An arginine projecting from a helix was the most distinctive residue of the site, a positive charge on a surface otherwise rich in acidic and hydrophobic side chains. The target was a PepSY domain-containing protein from Halotalea alkalilenta, and the binder was a nanobody. All structures and binding outcomes were computational estimates, and none was measured.

Target sequence: MALTWSIAPARAELDQNDALDLTEQGKILPLEEIIAQARHFHEGKLIEAMLEYHAPHYVYRLEILDEHGQVWDVLFDAASGERITTE

Starting nanobody: QVQLQESGGGLVQAGGSLRLSCAVSGSTLRILLLDWYRQAPGKQRELVASLLGSGLTLYADSVKGRFTITRDNAKNTVYLQMNSLKPEDTAVYYCHAIYRSASTFFGFDEYWGQGTQVTVSS

Co-folded model of the target and the binder:
């Protein structure tokens, strides 16, 4: 339990310009395709998305507000569009 | 601001066709995707068709081959062509859009139309 100090593993938030560059390079899927995938897993209102780098993978993190008022973080591999079921 | 207005609903006999329209007013910049949903009495709203900003179209299995989503960019209008209609297609049909927010990097704005009734009689 004391080995959690790696609070900065190879994981970083990327900005909009990075997301556009990576999409243009074909390294990640366009955000709208990830949104389409997310509808299969969570009903609710899409609040926000973030693009993160969890070396060596790019990850979309979507925040979804459900009908009960709970906010969920839903993760997708940005290259494949597949749901990441961790945590 | 952005408003979505559906039209083209009505009463039609089974086997018939209708074309729904969704006029988009306001800016169309930053549209990520455009959808048609439907809600039958006593059922949850369900996704019928999507047109993604990439041009990709997606359809529910129950409507594949019968419904076609298209967009006329000059008129800022989204269409749903519905052919070979069945009584189970009876529902209120809603236009829906997701925009990337202009004010936050990854925020979203969602807009819904008021709906148009489609009734398919046997």
């Amino acid at each position: 339990m004391a080995l959690t100090w790696s609070i900065a593993p190879a994981r970083a938030e990327l900005d909009q310009n990075d997301a556009l560059d990576l999409t243009e390079q074909g390294k990640i899927l366009p955000l709208e395709e990830i949104i389409a995938q997310a509808r299969h897993f969570h009903e609710g209102k899409l609040i926000e998305a973030m693009l993160e780098y969890h070396a060596p993978h790019y990850v979309y993190r979507l925040e979804i507000l459900d009908e009960h008022g709970q906010v969920w973080d839903v993760l997708f591999d940005a290259a494949s569009g597949e749901r990441i079921t961790t945590e | 601001q952005v408003q979505l207005q559906e039209s083209g609903g009505g009463l039609v006999q089974a086997g018939g066709s209708l074309r729904l329209s969704c006029a988009v007013s306001g800016s169309t910049l930053r549209i990520l995707l455009l959808d048609w949903y439907r809600q039958a009495p006593g059922k949850q709203r369900e996704l019928v068709a999507s047109l993604l900003g990439s041009g990709l179209t997606l359809y529910a299995d129950s409507v594949k081959g019968r419904f076609t989503i298209t967009r006329d960019n000059a008129k800022n209008t989204v269409y749903l062509q519905m052919n070979s209609l069945k009584p189970e297609d009876t529902a209120v049909y809603y236009c829906h859009a997701i925009y990337r927010s202009a004010s936050t990097f990854f925020g979203f704005d969602e807009y819904w139309g008021q709906g148009t009734q489609v009734t398919v009689s046997s």

Residues were numbered sequentially along each chain, and all changes were in the binder. In the starting model, binder Asp35 and Ser50 engaged target Arg39, while the second binding loop, CDR2, lay against Glu32 and Glu33 of the same helix. In CDR3, Phe106 and Phe108 made backbone hydrogen bonds with a target strand at Ala49 and Ile47, respectively.

## Mutant 1

Leu32Phe + Ser50Asn + Leu52Arg was predicted to bind far more weakly than the starting design. In the original CDR2, Ser50 had hydrogen-bonded to target Arg39 and Leu52 had rested against target Glu32 and Glu33, while Leu32 in CDR1 only grazed the helix. The mutant could not be placed reliably, and no single change could be blamed.

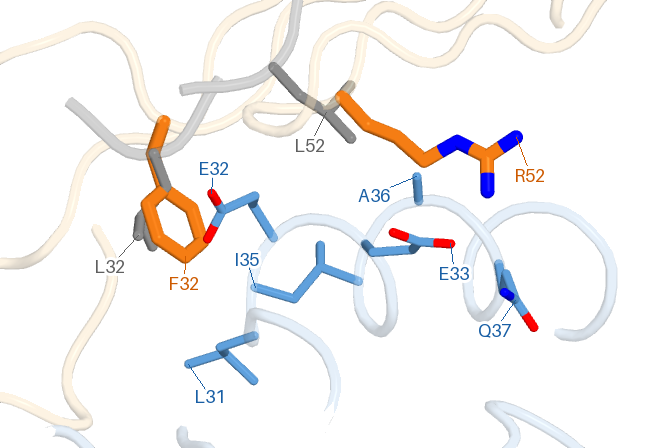
Leu52Arg and Leu32Phe near target Leu31, Glu32, Glu33 and Ile35, with old side chains in gray, new ones in orange and target residues in blue. In every panel, a dashed line is a polar contact in that particular model; some don't hold up in repeat predictions, and the text doesn't count them.

## Mutant 2

Predicted affinity fell sharply with Leu32Tyr + Leu33Gln + Arg100Tyr. Leu33 in CDR1 had lain against target Ile35 and Arg39, whereas binder Leu32 and Arg100 had only brushed the target. A polar glutamine may have suited target Ile35 poorly, but the combined changes and uncertain model left this unresolved.

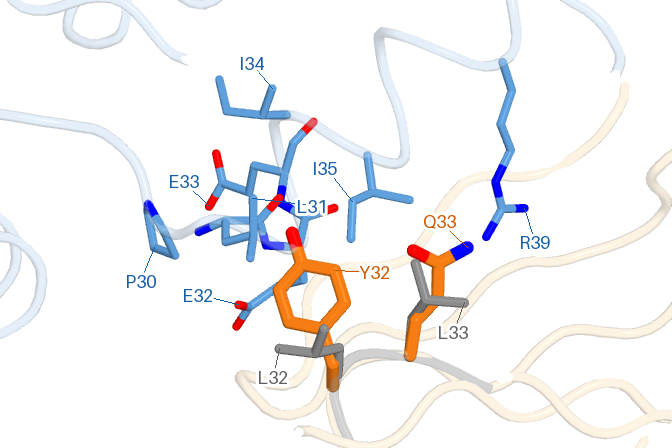
Leu32Tyr and Leu33Gln, laid onto the earlier design's pose, near target Leu31, Glu32, Ile35 and Arg39.

## Mutant 3

Leu32Gln alone lowered predicted affinity relative to the starting design. The leucine had made only glancing contact with target Glu32 and Ile35, and the glutamine's position was uncertain. Such light contacts explained little, although the result suggested a preference for a nonpolar side chain here.

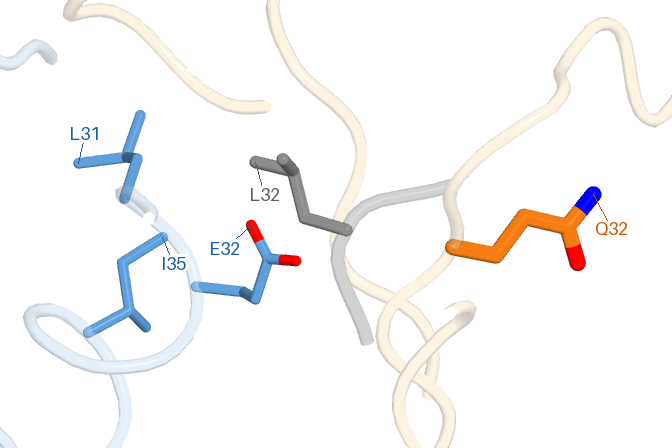
Leu32Gln, superimposed on the earlier design's pose, beside target Leu31, Glu32 and Ile35.

## Mutant 4

Leu52Tyr + Phe105His was predicted to bind more weakly. Binder Leu52 had contacted target Glu32 and Glu33, and Phe105 in CDR3 had contacted target Asp15 and Gln16. No dependable complex emerged to show whether the bulkier tyrosine or the more polar histidine mattered, and the starting design remained the running best.

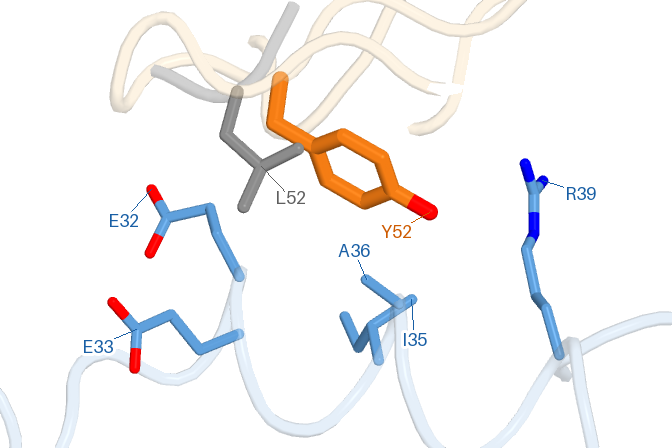
Leu52Tyr beside target Glu32, Glu33, Ala36 and Arg39.

## Mutant 5

With Arg30Tyr + Leu52Ile + Ser54Phe, predicted affinity fell steeply. Binder Arg30 had no persistent target contact, but Leu52 and Ser54 had both met target Glu32, the serine through a backbone hydrogen bond. Altered branching or a large ring might have disturbed the fit of CDR2, though the model was too uncertain to tell.

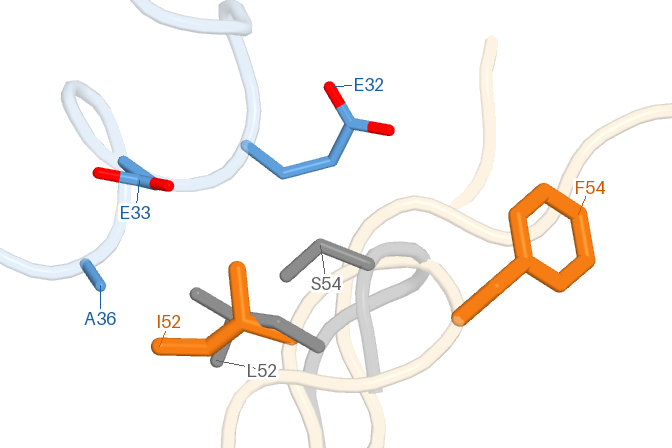
Leu52Ile and Ser54Phe near target Glu32, Glu33 and Ala36.

## Mutant 6

Gly53Ala was predicted to bind more tightly and became the running best. The CDR2 glycine had scarcely reached target Glu32, whereas alanine packed against it. Neighbouring binder Ser54 also gained packing with target Glu32 and a hydrogen bond to target Glu33. The added methyl group probably filled a small gap, and it may also have steadied the loop, since alanine allows fewer backbone conformations than glycine.

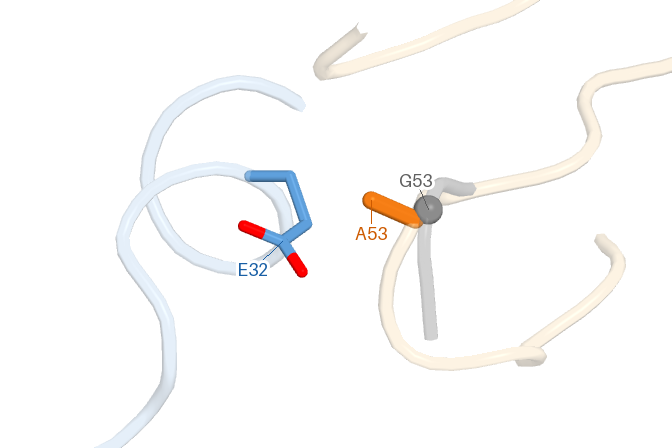
Gly53Ala beside target Glu32.

## Mutant 7

Predicted affinity rose with Phe105Pro + Phe108Leu, and both CDR3 changes were carried forward alongside Ala53. Phe105 had touched target Gln16, while the proline had no steady partner. Leu108 kept the packing along the target strand from Leu46 to Ala49 and recovered the backbone hydrogen bond to Ile47, which the previous running best had lacked.

The smaller side chain no longer reached target Leu31 or Ile35, but binder Leu32 now met Leu31. Binder Phe106 exchanged packing with target Ala49 for Glu13, and framework Leu47 lost contact with target Arg39. Better strand pairing or a loop stiffened by proline could have explained the gain, but neither change was tested alone.

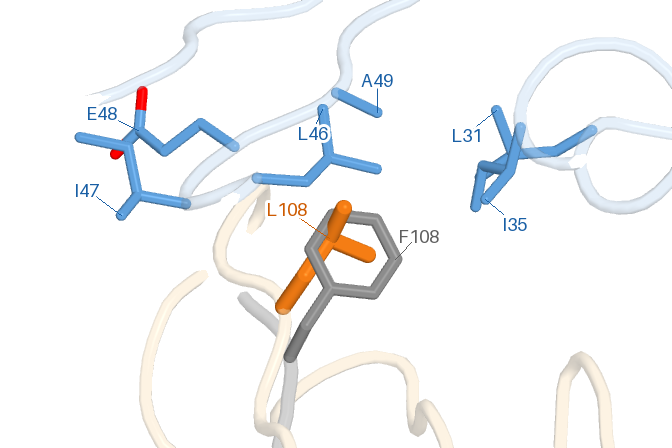
Phe108Leu among target Leu31, Ile35 and the strand from Leu46 to Ala49.

## Mutant 8

Ser54Asn + Phe106Gly was predicted to bind much more weakly than the running best. Binder Ser54 had engaged target Pro30, Glu32 and Glu33. Binder Phe106 had lain against target Glu13 and Met50 while pairing its backbone with Ala49. Glycine removed the ring and may have loosened that pairing, although no reliable complex was available to support this.

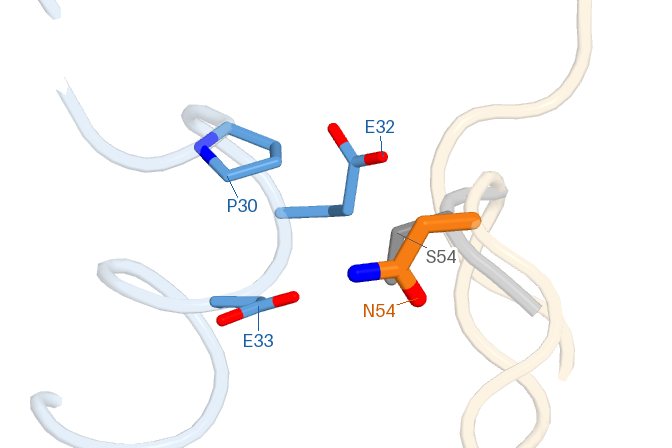
Ser54Asn, laid onto the earlier design's pose, near target Pro30, Glu32 and Glu33.

## Mutant 9

Ser54Asn + Leu56Arg + Gly107Arg was predicted to bind much more tightly, and all three changes entered the running best. In CDR2, Arg56 retained the leucine's packing against target Glu33 and added a salt bridge to it, while Asn54 reproduced the serine's contacts. Arg107 in CDR3, like the glycine, only skimmed target Ile47 and Glu48. Elsewhere, CDR1 gained packing against target Glu32 and Ala36, while CDR3 lost some with Glu13, Gln16 and Met50.

The new charge pair was the most plausible source of the gain, though it was not isolated. The tolerance of Asn54 here also pointed to Phe106Gly as the likelier cause of the loss in mutant 8.

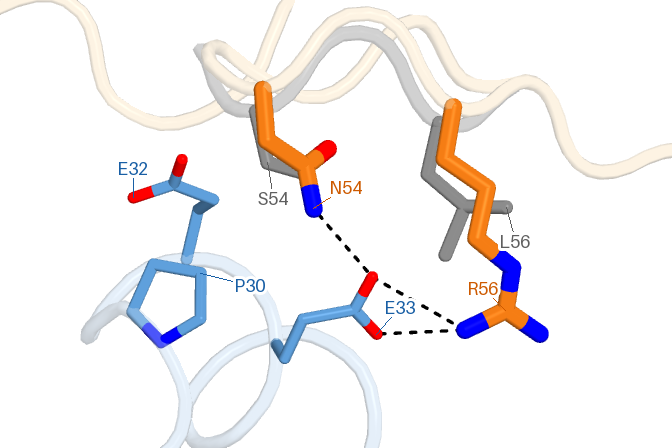
Ser54Asn and Leu56Arg beside target Pro30, Glu32 and Glu33.

## Mutant 10

Asp35Tyr + Arg56Phe brought a large fall in predicted affinity. The changes removed the binder's side of two salt bridges, from Asp35 to target Arg39 and from Arg56 to target Glu33. Neutral aromatic rings could not supply those charges, a likely reason for the loss. The mutant had no trustworthy placement, and each bridge's share remained unknown.

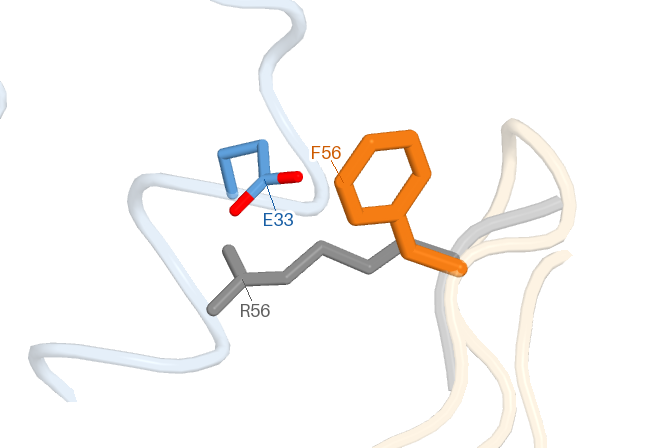
Arg56Phe, superimposed on the earlier design's pose, beside target Glu33.

## Mutant 11

The single change Leu32Ser was predicted to weaken binding greatly. The leucine had covered target Leu31 and Glu32, but serine reached only Glu32. Binder Leu33 also lost its packing with target Glu32 and Ala36, and binder Leu52 lost target Ala36. Together with Leu32Gln, this suggested that a hydrophobic side chain here helped seat both CDR1 and CDR2 on the helix.

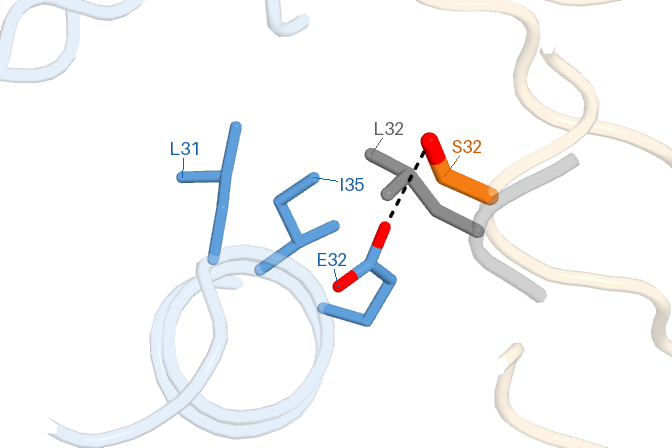
Leu32Ser near target Leu31, Glu32 and Ile35.

## Mutant 12

For Leu52Arg + Asn54Leu + Leu58Ile, all in CDR2, predicted binding was far weaker. Leu52 had spanned target Glu32, Glu33 and Ala36, Asn54 had hydrogen-bonded to both glutamates, and Leu58 had been peripheral. The new contacts could not be established. As in mutant 1, adding an arginine near the glutamates was not enough to make the combination favorable.

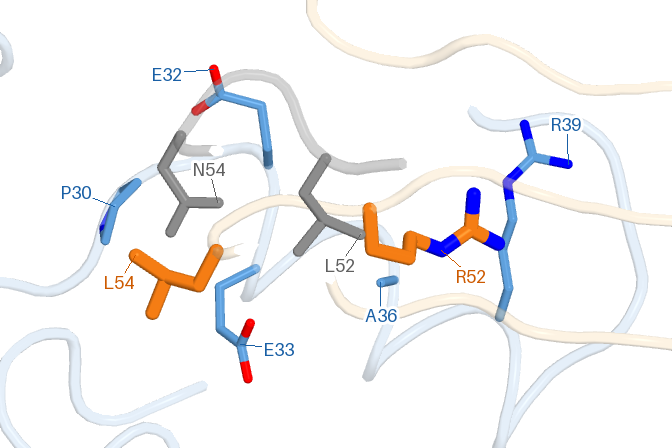
Leu52Arg and Asn54Leu near target Pro30, Glu32, Glu33 and Ala36.

## Mutant 13

Predicted affinity fell markedly with Leu33Asn + Ser50Trp + Arg56Tyr. Binder Leu33 had rested on target Glu32, Ile35 and Ala36, Ser50 had hydrogen-bonded to target Arg39, and Arg56 had paired with target Glu33. Lost hydrophobic packing, crowding by tryptophan and the missing charge were all possible causes, which the uncertain model could not separate.

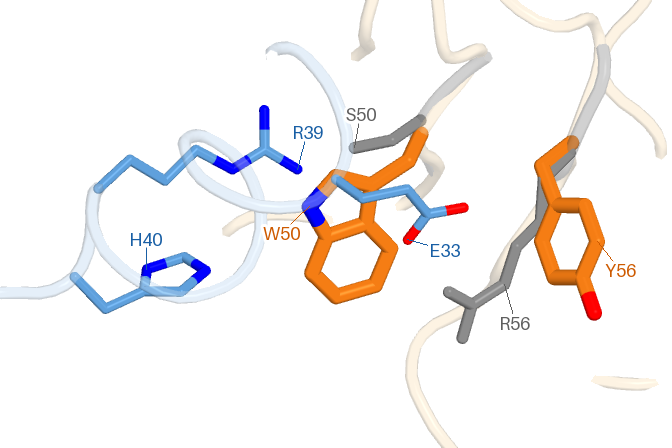
Arg56Tyr and Ser50Trp, laid onto the earlier design's pose, near target Glu33, Arg39 and His40.

## Mutant 14

Leu33Phe left predicted affinity about the same and was not carried forward. The ring kept the leucine's contacts with target Glu32, Ile35 and Ala36 and extended to Arg39. However, binder Leu52 lost packing with target Glu33 and Ala36, as did binder Asn54 with target Pro30. The gain in CDR1 appeared to be offset in CDR2.

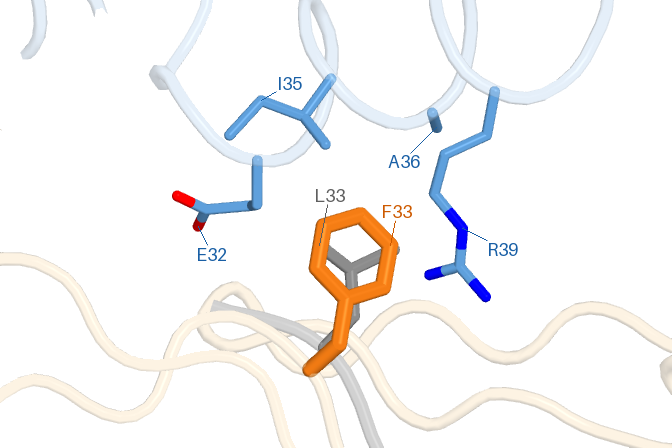
Leu33Phe beside target Glu32, Ile35, Ala36 and Arg39.

## Mutant 15

Asn54Tyr + Arg56Tyr + Ile98Leu was predicted to bind far more weakly. Binder Asn54 and Arg56 had held target Glu33 through a hydrogen bond and a salt bridge, whereas Ile98 in CDR3 had hardly touched the helix. Disruption of the CDR2 polar contacts seemed the likelier cause, although no binding arrangement was predicted with confidence.

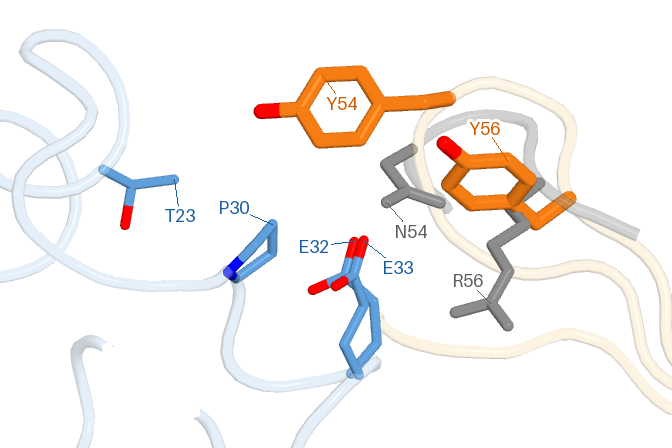
Asn54Tyr and Arg56Tyr near target Thr23, Pro30, Glu32 and Glu33.

## Mutant 16

With Ile98Pro + Thr104Ser + Leu108Tyr, all in CDR3, predicted affinity fell substantially. Thr104 had hydrogen-bonded to target Leu14 and Gln16 and lain against Asp15 and Met50, while Leu108 had paired with the target strand. Proline could have distorted the base of the loop, serine lacked threonine's methyl group, and tyrosine added bulk. The mutant could not be positioned reliably, and the cause stayed open.

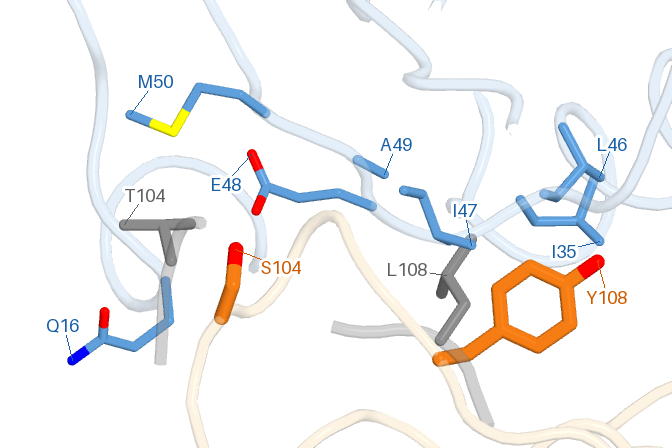
Leu108Tyr and Thr104Ser, superimposed on the earlier design's pose, near target Gln16, Ile35 and the strand from Leu46 to Met50.

## Final design and target preferences

The best design overall was mutant 9, which carried Gly53Ala + Ser54Asn + Leu56Arg + Phe105Pro + Gly107Arg + Phe108Leu. It was predicted to bind far more tightly than the starting nanobody, with a confidently modelled interface.

Final nanobody: QVQLQESGGGLVQAGGSLRLSCAVSGSTLRILLLDWYRQAPGKQRELVASLLANGRTLYADSVKGRFTITRDNAKNTVYLQMNSLKPEDTAVYYCHAIYRSASTPFRLDEYWGQGTQVTVSS

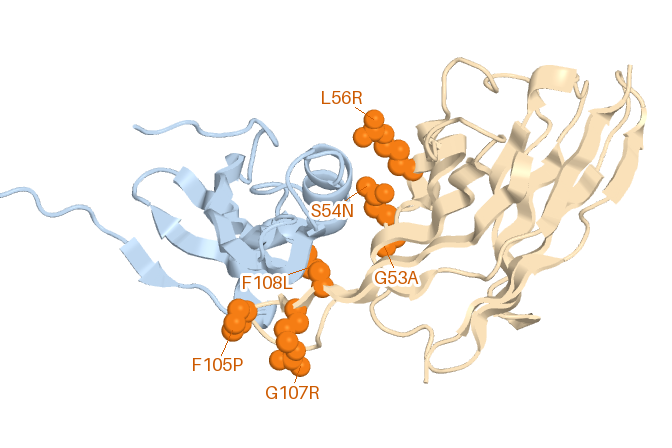
The whole final complex, with the target in pale blue, the binder in pale orange and side chains that differ from the start as orange spheres.

Along the target helix, the predictions favored hydrophobic packing flanked by complementary charges. Binder leucines at 32, 33 and 52 and alanine at 53 covered the surface from target Leu31 to Ala36, with phenylalanine tolerated at binder position 33. Acidic Asp35 and small, polar Ser50 met target Arg39, while polar Asn54 and basic Arg56 met target Glu33.

In CDR3, the predictions favored aromatic Phe106 and aliphatic Leu108, whose backbones paired with target Ala49 and Ile47, supported by hydrogen bonds from binder Thr104 and packing from Pro105. The clearest thing to avoid was a polar replacement for binder Leu32. On evidence from combined changes only, the predictions also disfavored replacing the salt-bridging residues with aromatics, putting bulkier side chains at binder positions 50, 52 or 54, and reducing binder Phe106 to glycine.